Q: The target is the bacterial sulfur carrier protein ThiS: MLSLKNEAAAGEAPGLNLEVQGRKVYYQGPADVRSLLDSQGESVLYANVRINGSVLDRRDFENVLLKEGDSVEFLYFMGGGSCST

The starting design is a 92-residue minibinder: SFDEALRQLKNARRQFKESGLDISDEVFDRLERAIREWEKPGPGAGRALSKDNKDFRKQFRAAEKVIMENPDDAPGPAEAFFHFFMAVRRAN

Modelled complex:
Amino acid sequence: MLSLKNEAAAGEAPGLNLEVQGRKVYYQGPADVRSLLDSQGESVLYANVRINGSVLDRRDFENVLLKEGDSVEFLYFMGGGSCST
Amino acid sequence: SFDEALRQLKNARRQFKESGLDISDEVFDRLERAIREWEKPGPGAGRALSKDNKDFRKQFRAAEKVIMENPDDAPGPAEAFFHFFMAVRRAN
């Protein structure tokens, strides 16, 4: 199958085919990043979001809209990744 | 494990109280109860931040809001709540 896109083009509702944490997800909610975080049970305080390789500021979570085929990653930092302070 | 999540929750509760953050004790009581329910066999077992557990998410966001609204008073609480959050994620 070259694409599930044909079925999405047939208008199966406003769902988006996303890649969330490396897994394919059919997301059927508001297209903003904040709504995606809430739908996945993620923290808006601690989550850093990367969309297609670009890190998104959490202040922009409500303004940035997801698109068909977007790759989304949730990253959590407390500064401990480089060395154990 | 859920035991670690409960320990970190108690630590976070203590840090919130010692820092004087205005938050209801019921928030932490409900978070604890939700974790104990997740530990039991059944739907939602092993899930960290379940979208299907609206009460847990509500209480979790209430604590986040207090931290976000009091950044100068909340560095200890924010760190403690982060460890709780991470322990919950590992328990899923």

Where do they meet?

A: Binder helices 3, 4 and 5 face the target's D38–Y46 stretch, which runs from a helix into a loop, and a strand carrying target Y76 and M78. The site combines acidic side chains with aromatic and aliphatic ones. All structures and outcomes here come from a prediction model, and none has been measured.

Q: What does R89→E do to the binder?

A: Predicted binding is reduced. In the parent sequence, the best design so far, R89 on helix 5 forms a salt bridge with target E42, and both hydrogen-bonds to and lies against target Y76. The variant has no reliable placement on the target. Glutamate probably turns the attraction to E42 into repulsion, and R89 stays.

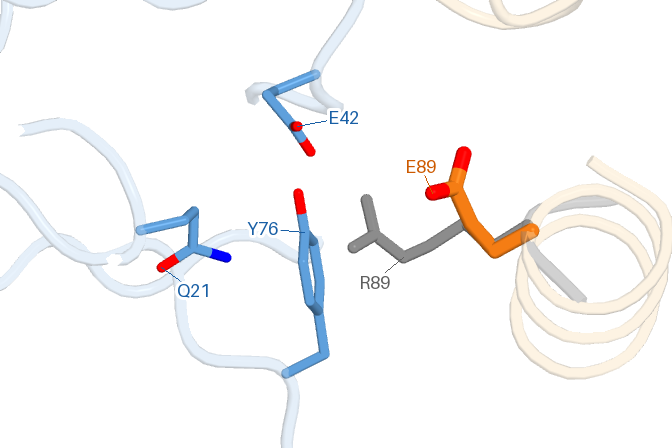
R89→E overlaid on the parent pose near target Q21, E42 and Y76, with the old side chain gray, the new one orange and target residues blue. Dashes in these pictures mark polar contacts in a single prediction; the description keeps to bonds found in a majority of the models.

Q: How about L49→M/E64→H/F85→Y?

A: This variant scores below the parent sequence, and its position is uncertain. Originally, L49 on helix 3 touches target G41, E64 on helix 4 hydrogen-bonds to target S43, and F85 on helix 5 sits among target S43, Y46 and Y76. Histidine may miss that hydrogen bond, or tyrosine's hydroxyl may fit poorly, but the effects cannot be separated.

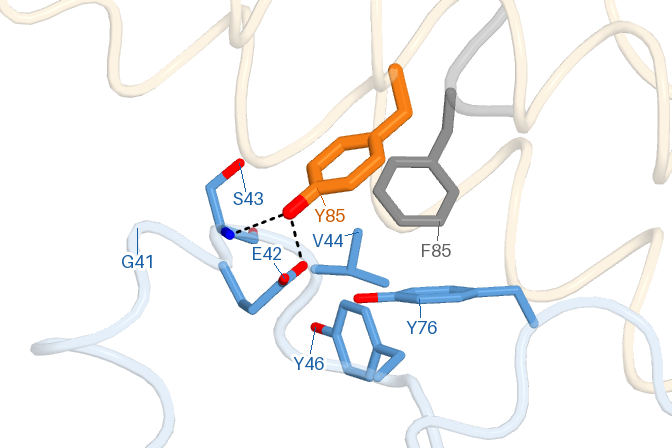
F85→Y with target residues including S43, Y46 and Y76.

Q: And R57→M?

A: Predicted binding is essentially unchanged. R57 on helix 4 makes a salt bridge with target D38 and hydrogen-bonds to its backbone, whereas methionine rests against target G41. The binder shifts: F60 meets target S43 and E64 bonds to the backbone of target L45, while L49 leaves target G41 and F85 leaves target Y46. Gains plausibly offset losses. The parent sequence keeps R57.

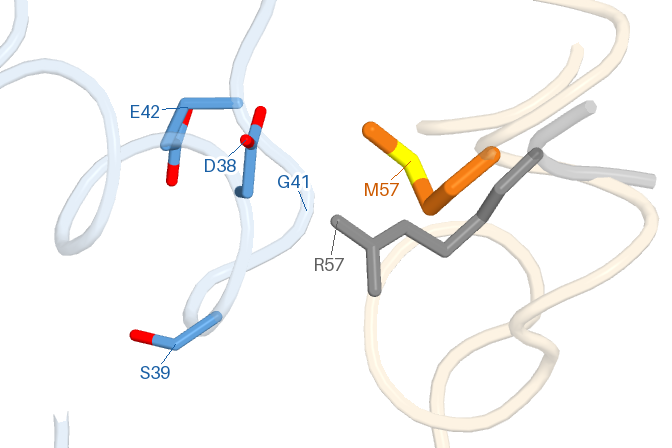
R57→M beside target D38, S39, G41 and E42.

Q: What happens with L49→K/E64→V/A78→M?

A: The modelled interaction gets weaker, with no dependable binding arrangement. Valine cannot reproduce the hydrogen bond from E64 to target S43, and lysine puts a charge where leucine meets target G41. A78 on helix 5 bonds to target Y46 through its own backbone, which methionine could in principle still do. No single substitution can be blamed.

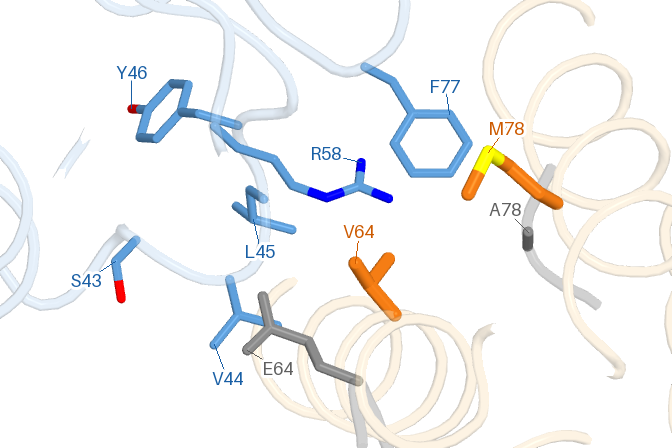
E64→V/A78→M with target residues including S43, L45, Y46 and F77.

Q: What about A45→S/S50→L/D55→E?

A: Predicted binding is improved, and this becomes the parent sequence. S50 on helix 3 has no lasting target contact, but leucine lies against target G41 and E42. Glycine leaves the backbone accessible, which may suit a larger nonpolar neighbour. Binder K51 also reaches target Q40, while L49 loses target G41 and R57 loses its packing and backbone hydrogen bond with target D38. Position 45, in a loop, and position 55, on helix 4, make no consistent contact before or after. Leucine is the most visible explanation, though it is not tested alone.

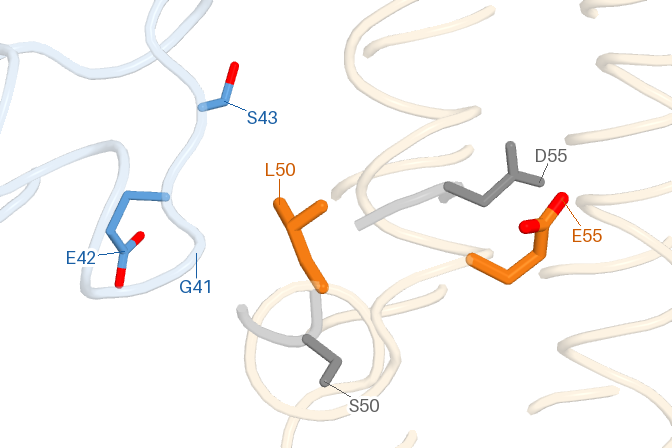
S50→L/D55→E with target G41, E42 and S43.

Q: How does L50→I/R61→A/F85→L fare?

A: It scores far below the parent sequence and cannot be placed with confidence. Isoleucine branches closer to the backbone, changing the shape offered to target G41 and E42. Alanine removes a helix 4 positive charge that grazes target D38, and leucine removes the aromatic ring beside target Y46 and Y76. Any of these could contribute.

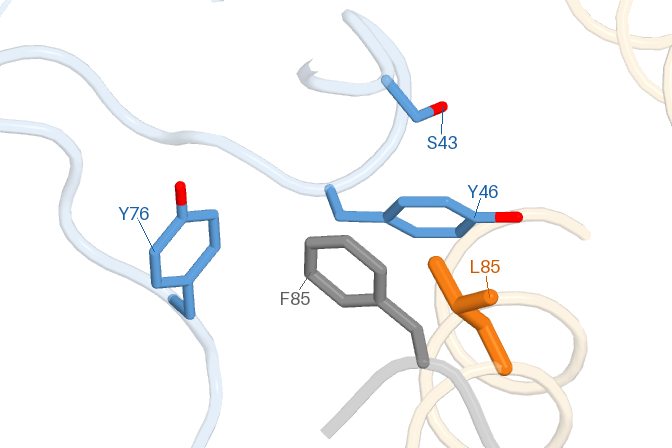
F85→L beside target S43, Y46 and Y76.

Q: And F60→L/F85→W?

A: The predicted effect is strongly negative, leaving the new contacts unresolved. F60 on helix 4 only brushes target S43, but may support the binder's own packing. Tryptophan may be too bulky for the space F85 fills among target S43, Y46 and Y76.

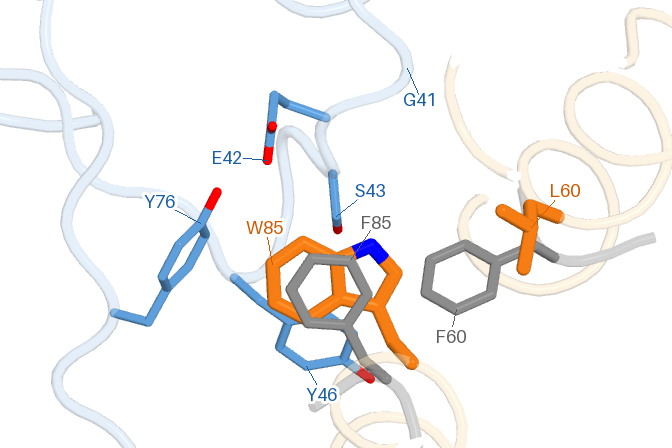
F60→L/F85→W with target residues including S43, Y46 and Y76.

Q: What does F81→Y/F82→W/F85→V give?

A: A much weaker modelled interaction, with no clear pose. These phenylalanines form an aromatic face on helix 5. All three touch target Y46, and F82 extends to target F77 and M78. Adding a hydroxyl, enlarging one ring and removing another probably spoils their collective fit.

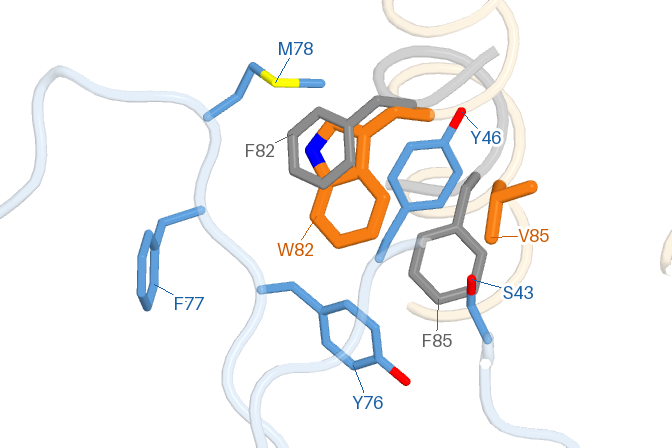
F82→W/F85→V overlaid on the parent pose, with target S43, Y46, Y76, F77 and M78.

Q: And F82→S alone?

A: Predicted binding is sharply reduced, and the placement becomes unreliable. Serine retains the backbone that hydrogen-bonds to target Y46, but is too small and polar to cover target Y46, F77 and M78. This suggests that the packing of the ring matters in its own right.

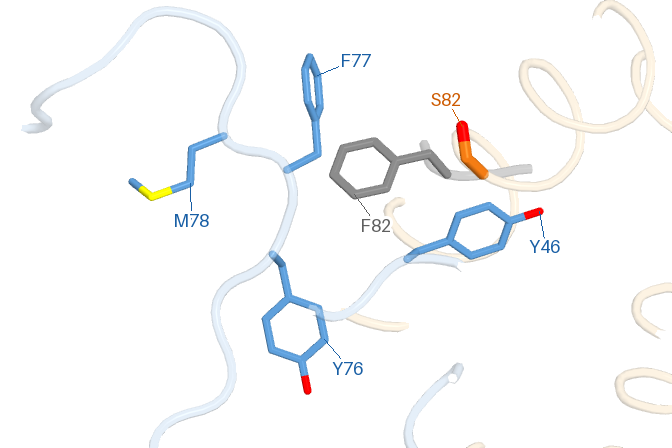
F82→S beside target Y46, Y76, F77 and M78.

Q: What about F82→Y/F85→Y?

A: The variant scores below the parent sequence, and its contacts cannot be trusted. Both rings remain, but each gains a hydroxyl near the target's Y46 and Y76–M78 surface. Burying a hydroxyl without a partner is costly, which may apply at either position.

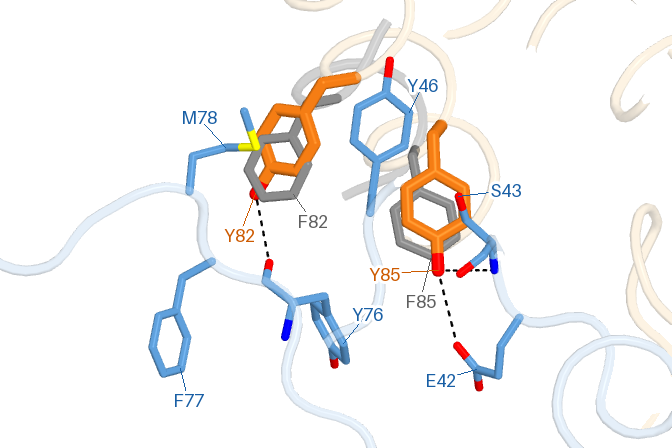
F82→Y/F85→Y with target residues including Y46, Y76, F77 and M78.

Q: How does K51→L/F81→L compare?

A: The modelled interaction gets much weaker, without a well-defined complex. K51 lies against target Q40 and G41, and F81 against target Y46. The leucines remove a positive charge near an acidic stretch and a contact between aromatic rings. Either loss could matter.

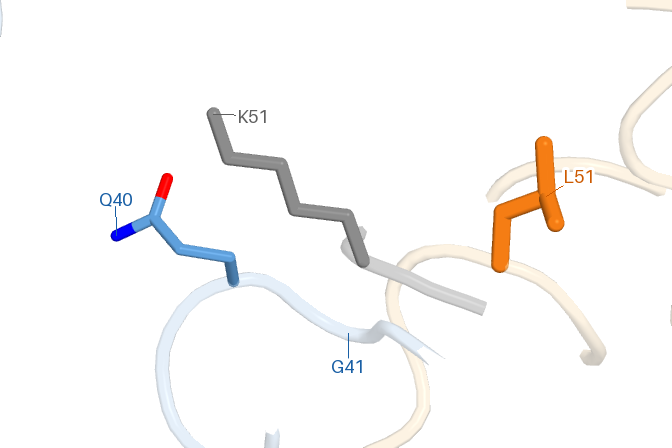
K51→L overlaid on the parent pose near target Q40 and G41.

Q: And F60→L/R61→Q?

A: Predicted binding is greatly reduced, and no convincing pose emerges. F60 and R61 only skim target S43 and D38, respectively, so direct contacts do not explain a loss this large. Altered packing around helix 4 or the missing charge might.

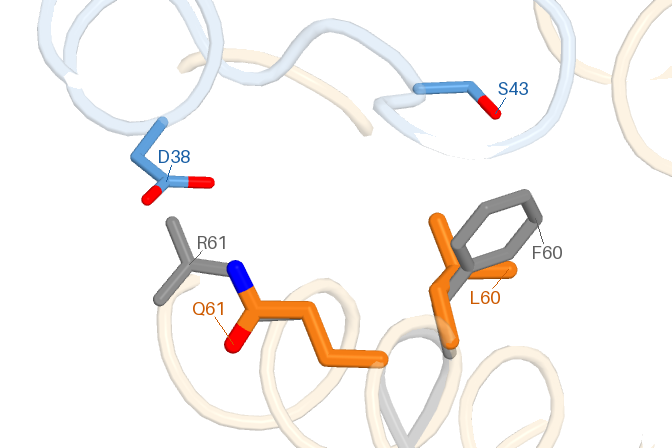
F60→L/R61→Q overlaid on the parent pose near target D38 and S43.

Q: What does D52→N do?

A: The modelled interaction gets much stronger, and the substitution is carried forward. Neither residue at this helix 3 position holds a contact with the target. Elsewhere, L50 loses target E42 and F85 loses target Y46, so the contacts do not account for the gain. Asparagine keeps a similar shape without the negative charge, perhaps easing repulsion from target D38 and E42 or settling the binder's local structure.

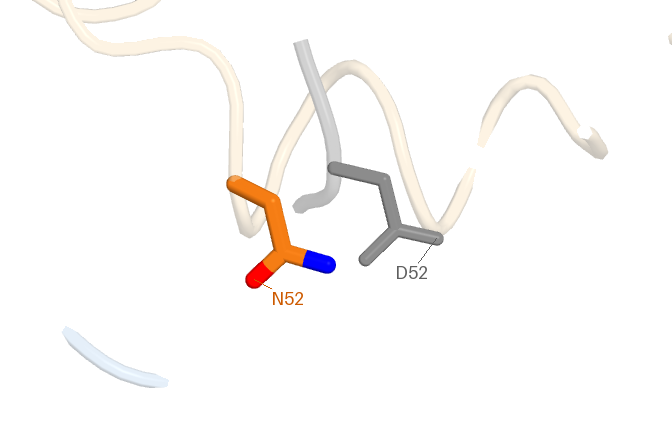
D52→N, with no target residue close enough to be drawn.

Q: How about K51→H/F82→M?

A: The predicted effect is negative. Histidine still touches target Q40, as lysine does. Methionine keeps the backbone hydrogen bond to target Y46 and the packing against target Y46 and M78, but lacks the contact F82 now makes with target Y76. Binder F85 regains target Y46. A flexible chain may cover this patch less fully than a ring, though the reduced charge at binder position 51 could also be responsible.

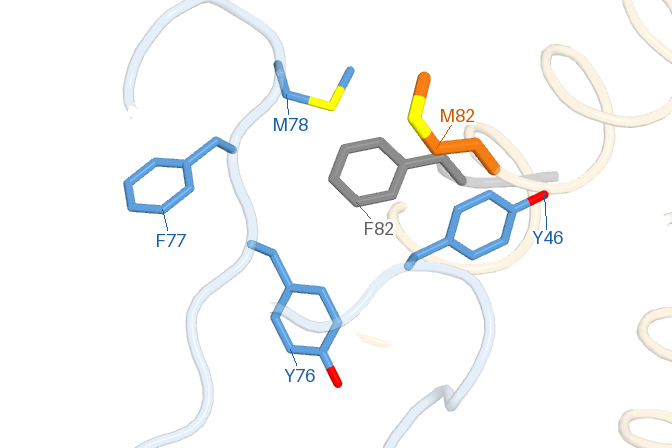
F82→M beside target Y46, Y76, F77 and M78.

Q: And P41→K/A78→R?

A: This variant scores above the parent sequence and replaces it. Binder position 41, on helix 2, has no persistent target contact with either residue. R78 makes the same backbone hydrogen bond to target Y46 as alanine, so no new contact explains the improvement. Added positive charge may suit the acidic site, or replacing proline may help the helix.

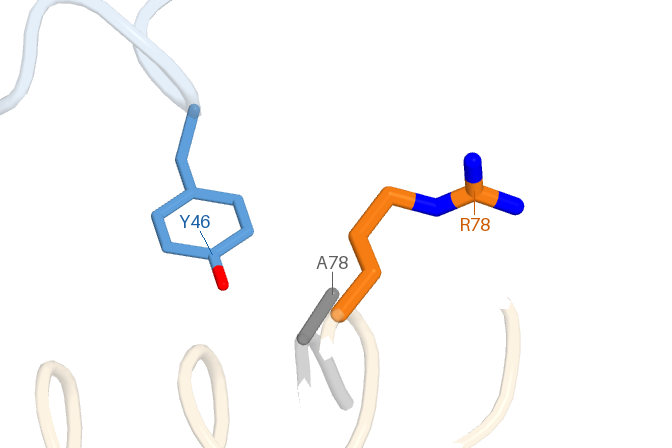
A78→R beside target Y46.

Q: What happens with K51→E/R61→K/F81→L?

A: Predicted binding is heavily reduced, and the binder's location is uncertain. Glutamate reverses the charge beside target Q40, lysine replaces an arginine just within reach of target R34 and D38, and leucine removes the ring against target Y46. Both variants containing F81→L fare badly, but both also replace K51, so the cause remains open.

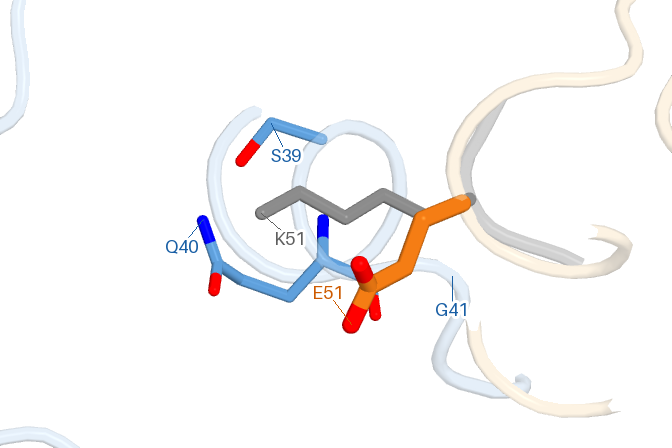
K51→E overlaid on the parent pose near target S39, Q40 and G41.

Q: And F81→P?

A: It scores far below the parent sequence, with no credible placement, so F81 stays. Proline removes the ring that meets target Y46 and lacks the backbone NH used in helical hydrogen bonding. It may therefore distort helix 5 as well as lose a contact.

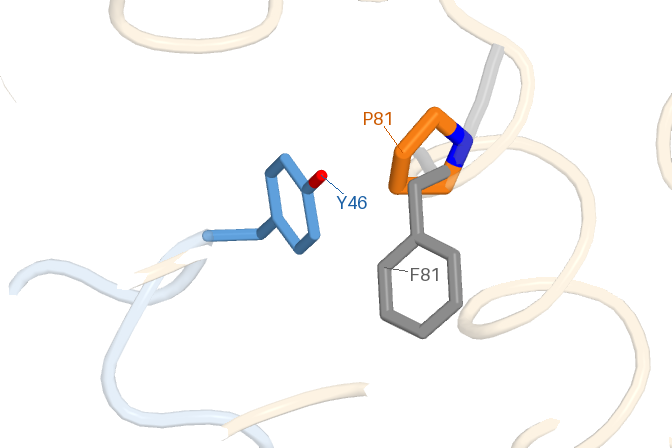
F81→P beside target Y46.

Q: Which design is best overall?

A: The one carrying P41→K/A45→S/S50→L/D52→N/D55→E/A78→R. Its predicted binding is much improved over the start, and its interface is confidently modelled. Its sequence is: SFDEALRQLKNARRQFKESGLDISDEVFDRLERAIREWEKKGPGSGRALLKNNKEFRKQFRAAEKVIMENPDDAPGPREAFFHFFMAVRRAN

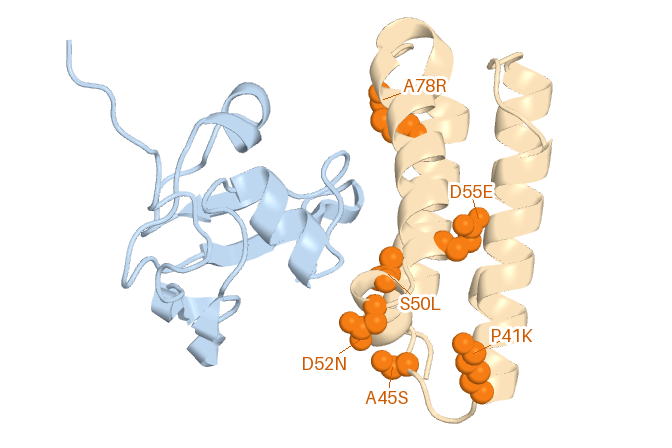
The whole final complex, with the target pale blue, the binder pale orange and side chains that differ from the start as orange spheres.

Q: What does this target want from a binder?

A: The predictions favor an aromatic face on helix 5: F81 against target Y46, F82 across target Y46, Y76, F77 and M78, and F85 against target S43 and Y76. Binder M86 adds packing against target Y76, and the backbone at binder positions 78 and 82 hydrogen-bonds to target Y46. R89 supplies the positive partner for target E42.

On helix 4, they favor E64 bonding to target S43 and the backbone of target V44 and L45, with nonpolar I67 and M68 covering that leucine. On helix 3, L50 and K51 meet target G41 and Q40, while R47 joins R89 in bonding to the backbone of target T85. Neutral asparagine is preferred to aspartate at binder position 52, even without a direct contact.

The clearest things to avoid in the binder are charge reversal at 89, a small polar residue at 82 and proline at 81. Every variant replacing K51, F60, R61, E64 or F85 also has reduced predicted binding, although those positions change only alongside others.